# Reworking a nanobody against Amet_2739, round by round

The starting design was a nanobody of 125 residues, modelled against a helix and the neighboring strands and loops of the UPF0102 protein Amet_2739 from Eubacteriales. All structures and outcomes here were computed, with each replacement judged from a predicted interface and not by experiment.

Target sequence: MSKSLGELGERIIGQYLEKKGYRLIETNYRTKLGEIDIIAYKGTIIAFVEVKTRRSQSYGMPCEAVNWQKQQRLHRVASHYIARKGLINYDFRFDVAEVIIGKEKKIHYINNAF

Starting nanobody: EVQLVESGGGLVEAGGSLRLSCVASGLVGDLIVMAWFRQVPGQEREFVSHIAILLRTTYYADSVKGRFTISRDNAKNAMYLQMNELKPDDTAVYYCAAERLSDDLDPDFFPFQFWGQGTQVTVSS

Modelled complex:
């Protein structure tokens, strides 16, 4: 069974988060409005994580920002998740993780990215 | 089943300020996001700002960031948009919108499920 580049990046970030003490609540939480790649929990924090995966690139290429339309949709998807799961007494944040896959993997993880 | 009523629009000189209000009534207990959009005749509605009630976060379009502030009064089921440093380009009809918890988020319901009738904001140079 082959893995897409995006699936590999999400697995890498999932393992990264677990090493940081997070527990993964959901992967690929999909709605018709959009998808949240990873939902993770640590203490009172619930993080909604957008994963950007790319193959190795030239020095200096910046992490691609989540555009405002996608940010707006992700806020709506997260709001539905929180309400549906009855999640109260948590602190919510949106993170961005970039994974560059080449000979070795590189992770750039940004807390509270949007 | 949800009714949204905007108020606070009007005519103002460039550099001035306005405060818009939106009061939600009806079956409002399930509202999870409230938003402001604006529309210039002949153009599509443009996202301005939203407040995510359970997340307790706000988000702004780049064109208004730093000048507009969205807030909410839960007791009154009211949302506000404080608009400062207004520019002629801010001239539009401003719409209040709201989203209720549903089993399905459908792109065909973008923008939001519920809409007010709008309030005119006119910024003169």
């Amino acid at each position: 069974m082959s893995k897409s580049l995006g699936e590999l990046g999400e697995r890498i970030i999932g393992q990264y988060l677990e090493k940081k003490g997070y527990r993964l609540i959901e992967t690929n939480y999909r709605t018709k409005l959009g998808e949240i790649d990873i939902i993770a929990y640590k203490g009172t924090i619930i993080a909604f994580v957008e994963v950007k995966t790319r193959r190795s690139q030239s020095y200096g290429m910046p992490c691609e920002a989540v555009n405002w339309q996608k940010q707006q949709r992700l806020h709506r998807v997260a709001s539905h998740y929180i309400a549906r799961k009855g999640l109260i007494n948590y602190d919510f944040r949106f993170d961005v993780a970039e994974v560059i896959i080449g000979k070795e993997k590189k992770i750039h993880y940004i807390n509270n990215a949007f | 089943e949800v009714q949204l009523v905007e108020s606070g629009g009007g005519l103002v000189e460039a550099g001035g300020s306005l405060r818009l209000s939106c009061v939600a009534s009806g079956l409002v207990g399930d509202l999870i996001v409230m938003a402001w959009f604006r529309q210039v005749p002949g153009q599509e509605r443009e996202f301005v700002s939203h407040i995510a009630i359970l997340l307790r976060t706000t988000y702004y379009a780049d064109s208004v960031k730093g000048r507009f502030t969205i807030s909410r009064d839960n007791a009154k089921n009211a949302m506000y948009l404080q608009m400062n440093e207004l520019k002629p380009d801010d001239t539009a009809v401003y719409y209040c919108a709201a989203e209720r918890l549903s089993d399905d988020l459908d792109p065909d319901f973008f923008p939001f499920q519920f809409w007010g009738q709008g309030t005119q904001v006119t910024v003169s140079s």

Residues are numbered sequentially along each chain, without an antibody numbering scheme. The binder's Phe47, His50 and Tyr59 met one end of the target helix, from Trp68 to His75. Its CDR2 residues Leu54 and Leu55 lay further along, with Leu55 reaching the target's strand residues Phe92 and Phe94. Ile32 of CDR1 rested on the helix, while CDR3 formed salt bridges with the target's Lys32, Arg76 and Arg84.

## CDR3 beside the target's Lys32 loop

Round 1 changed the binder's Pro107 to Glu. Relative to the starting design, this made the nanobody a better predicted binder, and it became the running best. The proline had rested against the target's Lys32 and Leu33, whereas the glutamate found no lasting partner. Elsewhere, the binder's Phe109 gained a backbone hydrogen bond to target Arg76 as Phe110 lost its packing there, and binder Asp103 traded its salt bridge with target Arg84 for a backbone hydrogen bond. Removing the rigid proline may have let the loop settle differently.

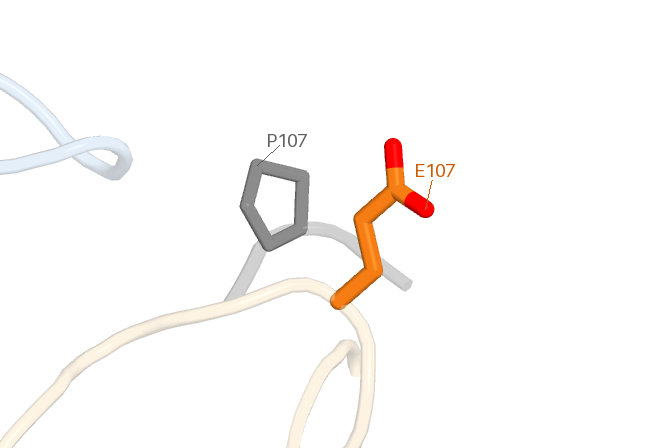
Pro107 to Glu, with the old binder laid onto the new pose, the old side chain gray and the new one orange; target residues, blue in close-ups, are too distant to appear here. Each close-up shows one of several predicted models, with close polar atoms joined by dashes; some don't hold up in repeat predictions, and the text doesn't count them.

Round 2 tried Asp106 to Ala, and the computed verdict on binding was neutral, so the running best stayed. Both side chains only grazed the target's Lys32. The bond from binder Asp103 to target Arg84 and the packing of binder Phe110 on target Leu33 disappeared at no evident cost.

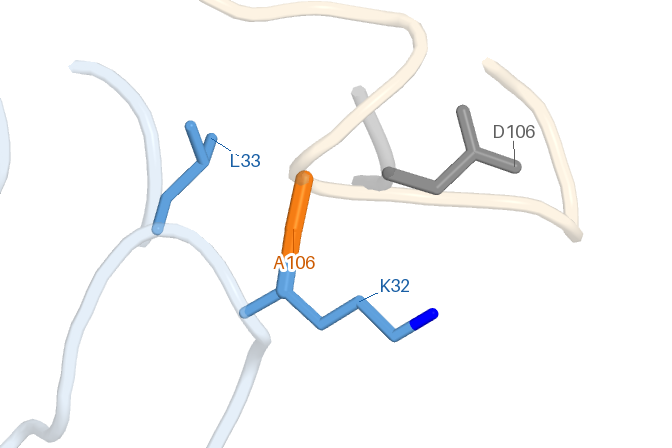
Asp106 to Ala, with the target's Lys32 and Leu33.

## Along the target helix and its adjoining strands

Round 3 combined Tyr59 to Gly in CDR2 with Phe109 to Leu in CDR3. Versus the running best, the pair was predicted to bind better, and both were carried forward. The tyrosine had lain against the target's Trp68, Gln71 and His75, and the phenylalanine had made a backbone hydrogen bond to its Arg76. Neither new residue held a steady contact, but binder Asp62 now met target Trp68 and binder Val33 met target Arg76. Shedding bulk may have let neighboring surfaces approach, though neither replacement can be credited alone.

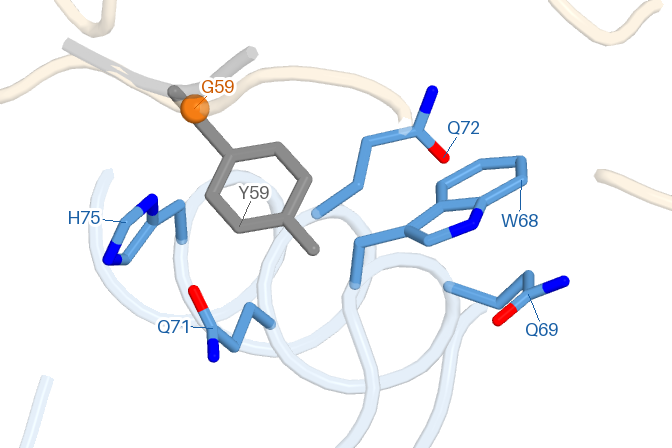
Tyr59 to Gly, with the target's Trp68, Gln69, Gln71, Gln72 and His75.

Round 4 changed His50 to Asp and Leu55 to Val, both in CDR2. According to the prediction, this left the binder far worse at holding the target, and the pair was dropped. His50 had packed against the target's Gln72 and His75 and hydrogen-bonded to the latter. Leu55 had sat in a largely hydrophobic pocket formed by target His75, Ala78, Ile82, Phe92 and Phe94. The variant could not be placed reliably, so its contacts are unknown. A buried charge, an underfilled pocket or both could explain the loss.

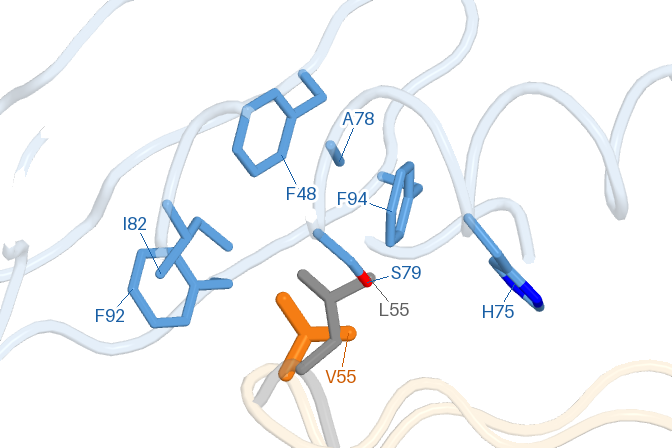
Leu55 to Val, with target residues including His75, Ala78, Ile82, Phe92 and Phe94.

Round 5 enlarged CDR2 with Ala52 to Tyr and Leu54 to Phe. Relative to the running best, the result was a poorer predicted binder and was set aside. Where alanine had just brushed the target's His75 and Ser79, tyrosine pressed on His75 and Arg76 and hydrogen-bonded to the backbone of Gln72. Phenylalanine kept the leucine's contacts with target Ile82 and Ala83. Despite some gains elsewhere, the binder's Ile32, Val33 and Phe47 lost their packing on target Ser79, Arg76 and Gln72, respectively. The added bulk may have made local contacts at the expense of the wider fit.

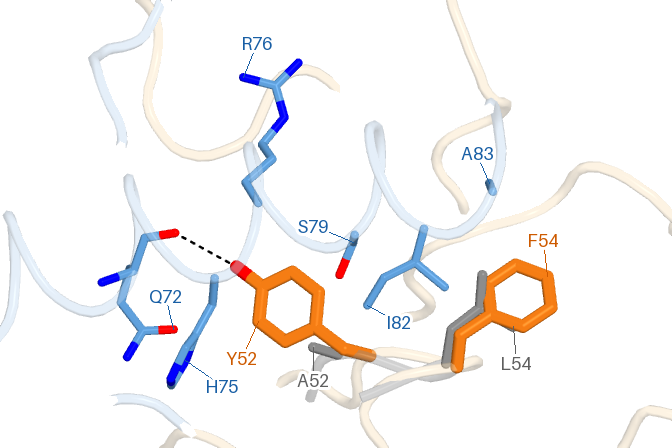
Ala52 to Tyr and Leu54 to Phe, with the target's Gln72, His75, Arg76, Ser79, Ile82 and Ala83.

Round 6 changed Thr57 to Ile in CDR2. The predicted verdict on binding was favorable, and this design became the running best. Threonine had touched the target's His75; isoleucine kept that contact and also reached Phe94. The hydrogen bond from binder Arg56 to the backbone of target Tyr90, seen in the starting design, reappeared. A wholly nonpolar side chain probably suited this aromatic edge of the pocket better than one bearing a hydroxyl.

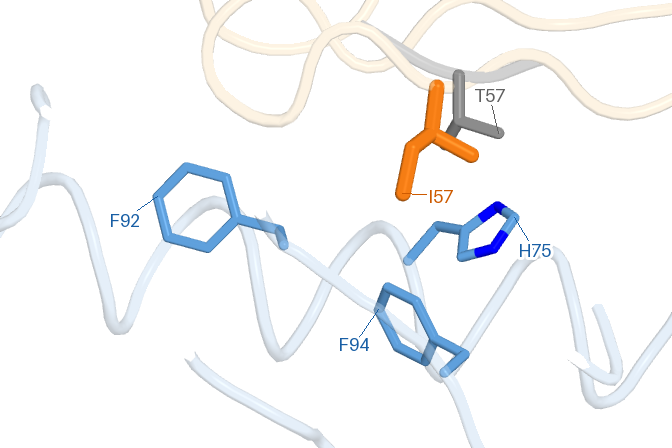
Thr57 to Ile, with the target's His75, Phe92 and Phe94.

## The rim around the target's Lys32, Ala83 and Arg84

Round 7 paired Asp106 to Gln with Glu107 to Asp in CDR3. Versus the running best, the variant was expected to bind about equally well, and it was not kept. By this stage Asp106 packed against target Lys32 and made a backbone hydrogen bond to it. Glutamine only skimmed that lysine, and position 107 lost its faint touch on it. The unchanged outcome suggested that a close hold on the lysine was dispensable.

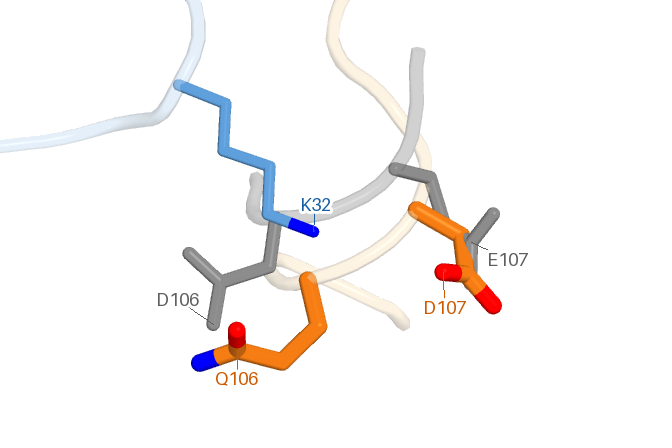
Asp106 to Gln and Glu107 to Asp, with the target's Lys32.

Round 8 lengthened the binder's Asp103 to Glu. According to the prediction, the binder was no better or worse at holding the target, so aspartate stayed. Both residues made a backbone hydrogen bond to target Arg84, an interaction that need not depend on side-chain length.

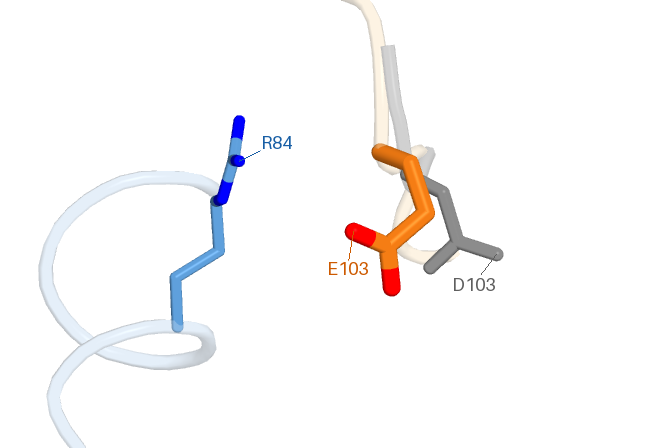
Asp103 to Glu, with the target's Arg84.

Round 9 changed Leu54 to Ile in CDR2. Relative to the running best, this gave an equivalent binder in the model, and leucine was retained. Packing shifted from the target's Ile82 and Ala83 to its Ala83 and Ile88. This hydrophobic patch apparently accepted either shape of an equally large side chain.

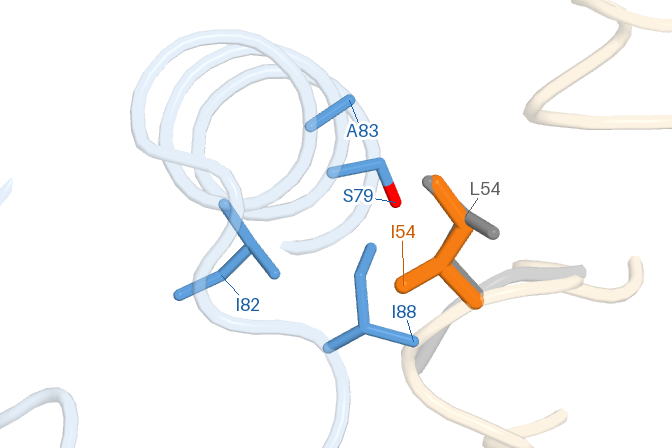
Leu54 to Ile, with the target's Ser79, Ile82, Ala83 and Ile88.

## CDR3 across the target's Leu33, Arg76 and His80

Round 10 tried Phe110 to Ile, with a neutral predicted verdict that left the running best in place. The ring had lain against the target's Leu33, Arg73 and Arg76, while isoleucine made no persistent contact. A new salt bridge between binder Asp108 and target Lys32 may have compensated, or the ring may have contributed less than its contacts implied.

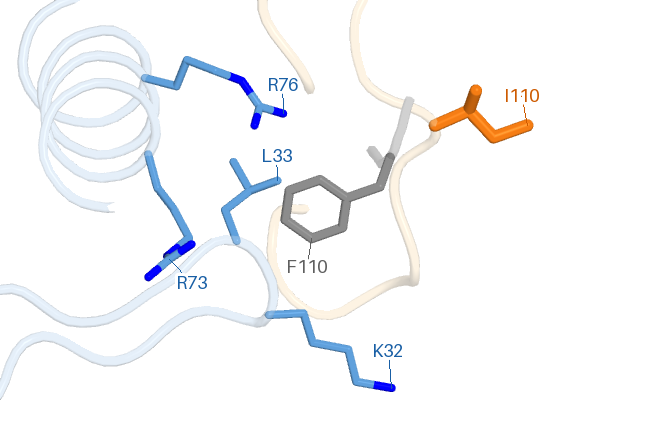
Phe110 to Ile, with the target's Lys32, Leu33, Arg73 and Arg76.

Round 11 changed Ser102 to Thr, which was modelled to bind as well as the running best and was not adopted. Both small polar residues made only glancing contact with the target's His80 and Arg84. The binder's Asp103 switched back to a salt bridge with that arginine and some other CDR3 contacts lapsed, with no net effect.

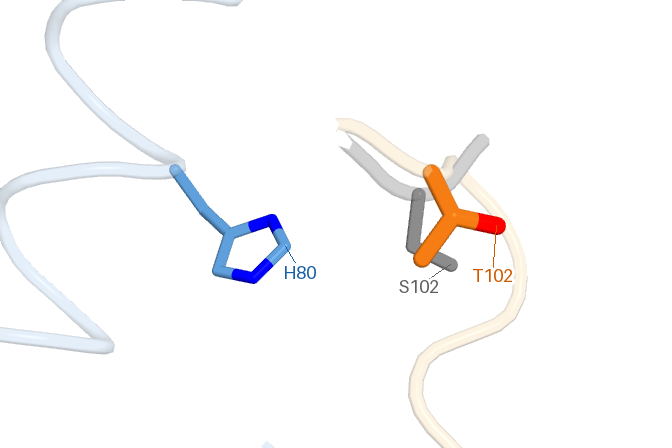
Ser102 to Thr, with the target's His80.

Round 12 combined Asp106 to Glu with Leu109 to Tyr. The prediction had the binder holding the target neither better nor worse, and neither replacement was kept. Glutamate still leaned on target Lys32 but lacked the backbone hydrogen bond. Leu109 had by now come to rest on target Leu33, with a backbone hydrogen bond to target Arg76, and tyrosine maintained neither. These contacts, too, seemed expendable.

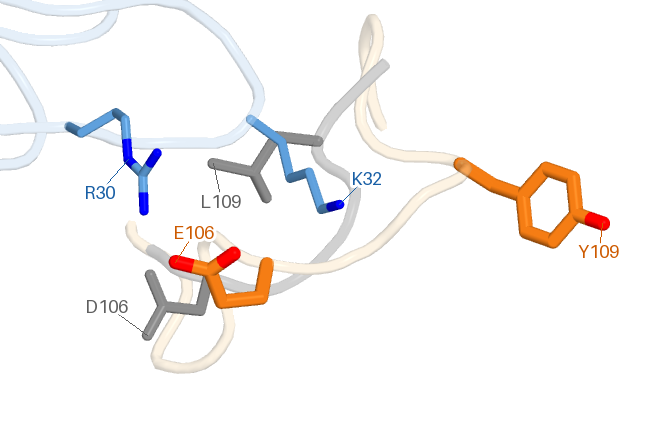
Asp106 to Glu and Leu109 to Tyr, with the old binder laid onto the new pose beside the target's Arg30 and Lys32.

Round 13 changed Ser102 to Arg. Relative to the running best, the nanobody was an equivalent predicted binder, so serine remained. Arginine turned the serine's marginal contacts into packing on target His80 and a backbone hydrogen bond to target Arg84. The contacts do not explain why this brought no gain.

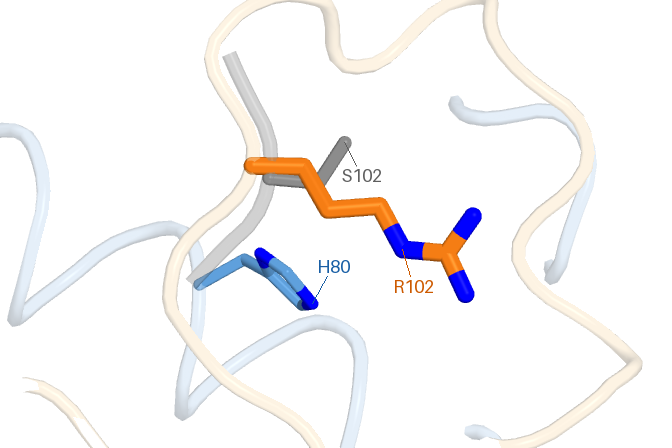
Ser102 to Arg, with the target's His80.

## The two flanks of the target helix

Round 14 paired Leu55 to Thr in CDR2 with Asp103 to Trp in CDR3. Versus the running best, the variant was predicted to bind far worse and was discarded. Leucine had touched the target's His75, Ala78, Ser79, Ile82, Phe92 and Phe94, but threonine reached only Phe92, and binder Arg56 lost its bond to target Tyr90. Tryptophan preserved the backbone hydrogen bond to target Arg84 and added packing there. A short, polar residue in the hydrophobic pocket is the likelier cause, consistent with round 4, although Leu55 was not replaced alone in either round.

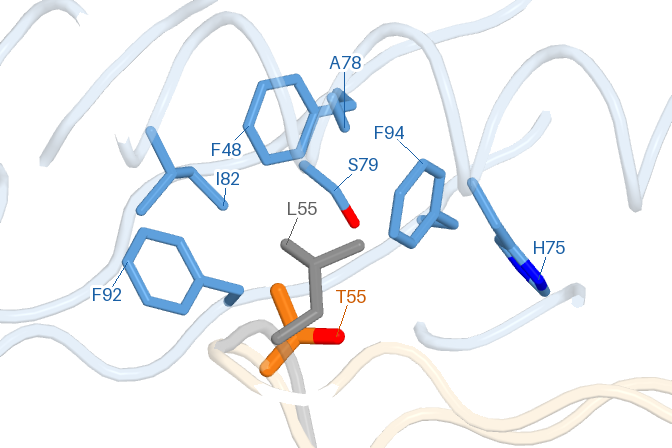
Leu55 to Thr, with target residues including His75, Ala78, Ile82, Phe92 and Phe94.

Round 15 changed Leu105 to Ile and Phe112 to Leu in CDR3. The computed verdict on binding was unfavorable, and both were dropped. Isoleucine kept the contacts with target Thr31 and His80 and added Arg84, while position 112 still met target Arg76. However, binder Val33 came away from that arginine, and binder Leu109 from target Leu33. Altered side-chain shapes may have disturbed the surrounding packing, but the two effects cannot be separated.

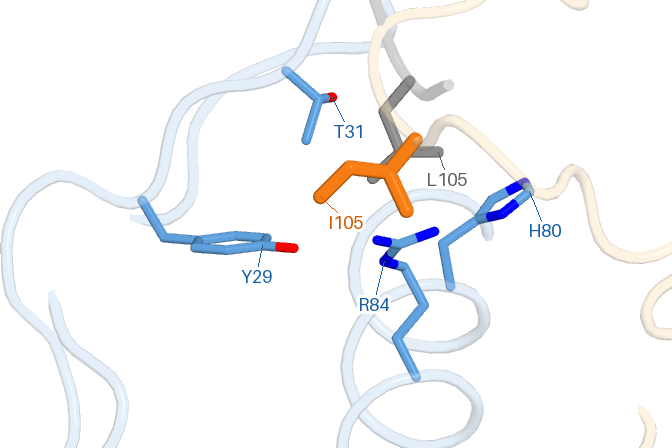
Leu105 to Ile, with the target's Tyr29, Thr31, His80 and Arg84.

Round 16 shortened Leu109 to Val. According to the prediction, the binder held the target about as well as before, and leucine stayed. Valine scarcely reached target Leu33 and lacked the backbone hydrogen bond to target Arg76. As with tyrosine in round 12, giving up these contacts seemed to cost little.

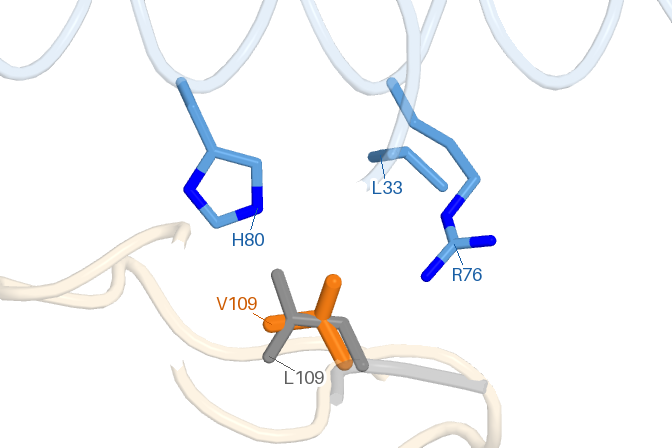
Leu109 to Val, with the target's Leu33, Arg76 and His80.

Round 17 trimmed Leu54 to Ala in CDR2. Relative to the running best, this made a poorer predicted binder, which was not carried forward. Alanine still met target Ile82 but lost Ala83. Binder Asp103 also lost its bond to target Arg84, but that had happened harmlessly with isoleucine in round 9. Reduced coverage of the hydrophobic patch is therefore the better explanation.

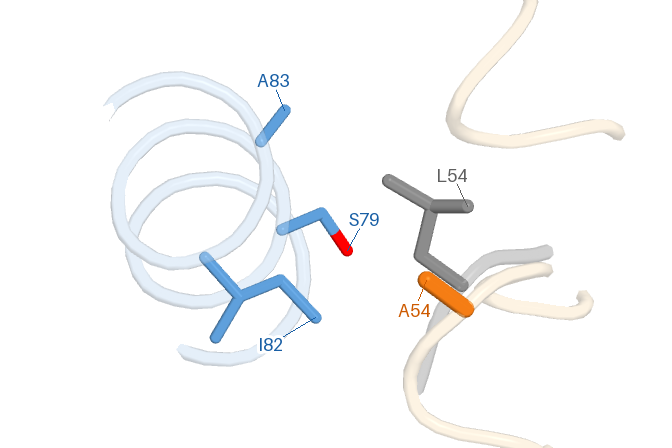
Leu54 to Ala, with the target's Ser79, Ile82 and Ala83.

Round 18 combined Leu101 to Ala with Asp106 to Pro in CDR3. The predicted verdict was neutral, and the running best stood. Leucine had rested on target Ala83, whereas alanine only brushed that residue and His80. Proline gave up the aspartate's hold on target Lys32. Unlike the leucine at position 54, this one appeared to be replaceable by alanine, at least in this pairing.

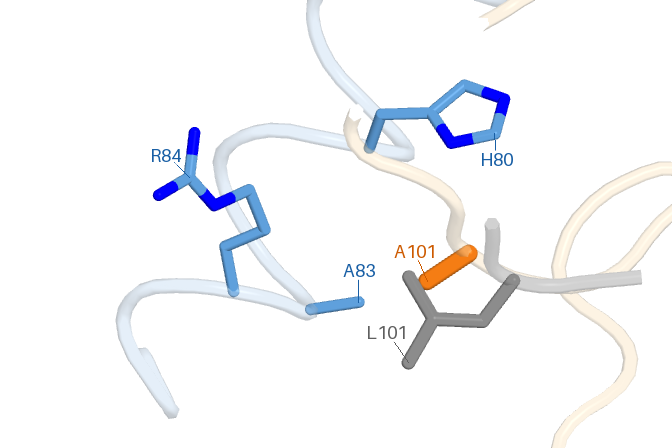
Leu101 to Ala, with the target's His80, Ala83 and Arg84.

Round 19 changed Ile57 to Val in CDR2. Versus the running best, it was computed to bind equally well, and isoleucine was retained. Valine stayed against target His75 but no longer reached Phe94. Since valine resembles threonine in size, the gain in round 6 probably owed more to nonpolar character than to extra reach.

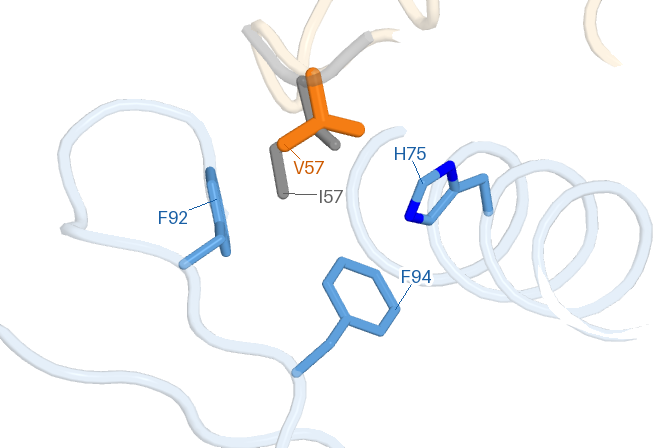
Ile57 to Val, with the target's His75, Phe92 and Phe94.

## The interface as a whole

The overall best was the design from round 6, carrying Thr57 to Ile, Tyr59 to Gly, Pro107 to Glu and Phe109 to Leu. It was predicted to bind far better than the starting design, with a confidently modelled interface.

Final nanobody: EVQLVESGGGLVEAGGSLRLSCVASGLVGDLIVMAWFRQVPGQEREFVSHIAILLRITGYADSVKGRFTISRDNAKNAMYLQMNELKPDDTAVYYCAAERLSDDLDEDLFPFQFWGQGTQVTVSS

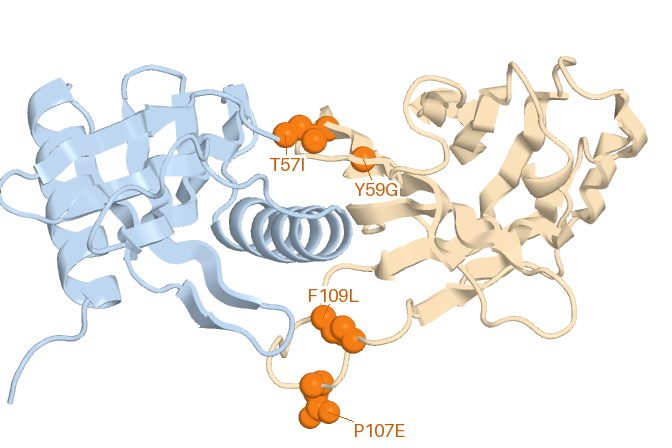
The final complex, with the target pale blue, the binder pale orange and the side chains that differ from the start as orange spheres.

The predictions favor a binder that covers the hydrophobic surface between the target's helix and strands with aliphatic CDR2 side chains: leucine at 55, leucine or isoleucine at 54, and isoleucine or valine at 57. They also favor keeping the binder's His50 against target Gln72 and His75, a small residue at 52, and Leu105 and Phe112 in CDR3, though the evidence for these, as for Leu55, came from paired replacements. The salt bridge from binder Glu99 to target Arg76 was present in the starting and final designs but went untested.

Glutamate is favored over proline at binder position 107, as is the combination of Gly59 and Leu109 over the original aromatic pair. Positions 101, 102, 103, 106, 109 and 110 each accepted alternatives without gain. The changes to avoid, on these predictions, are shrinking 54, making 55 smaller or polar, placing an acid at 50, and crowding 52 and 54 with aromatic rings together.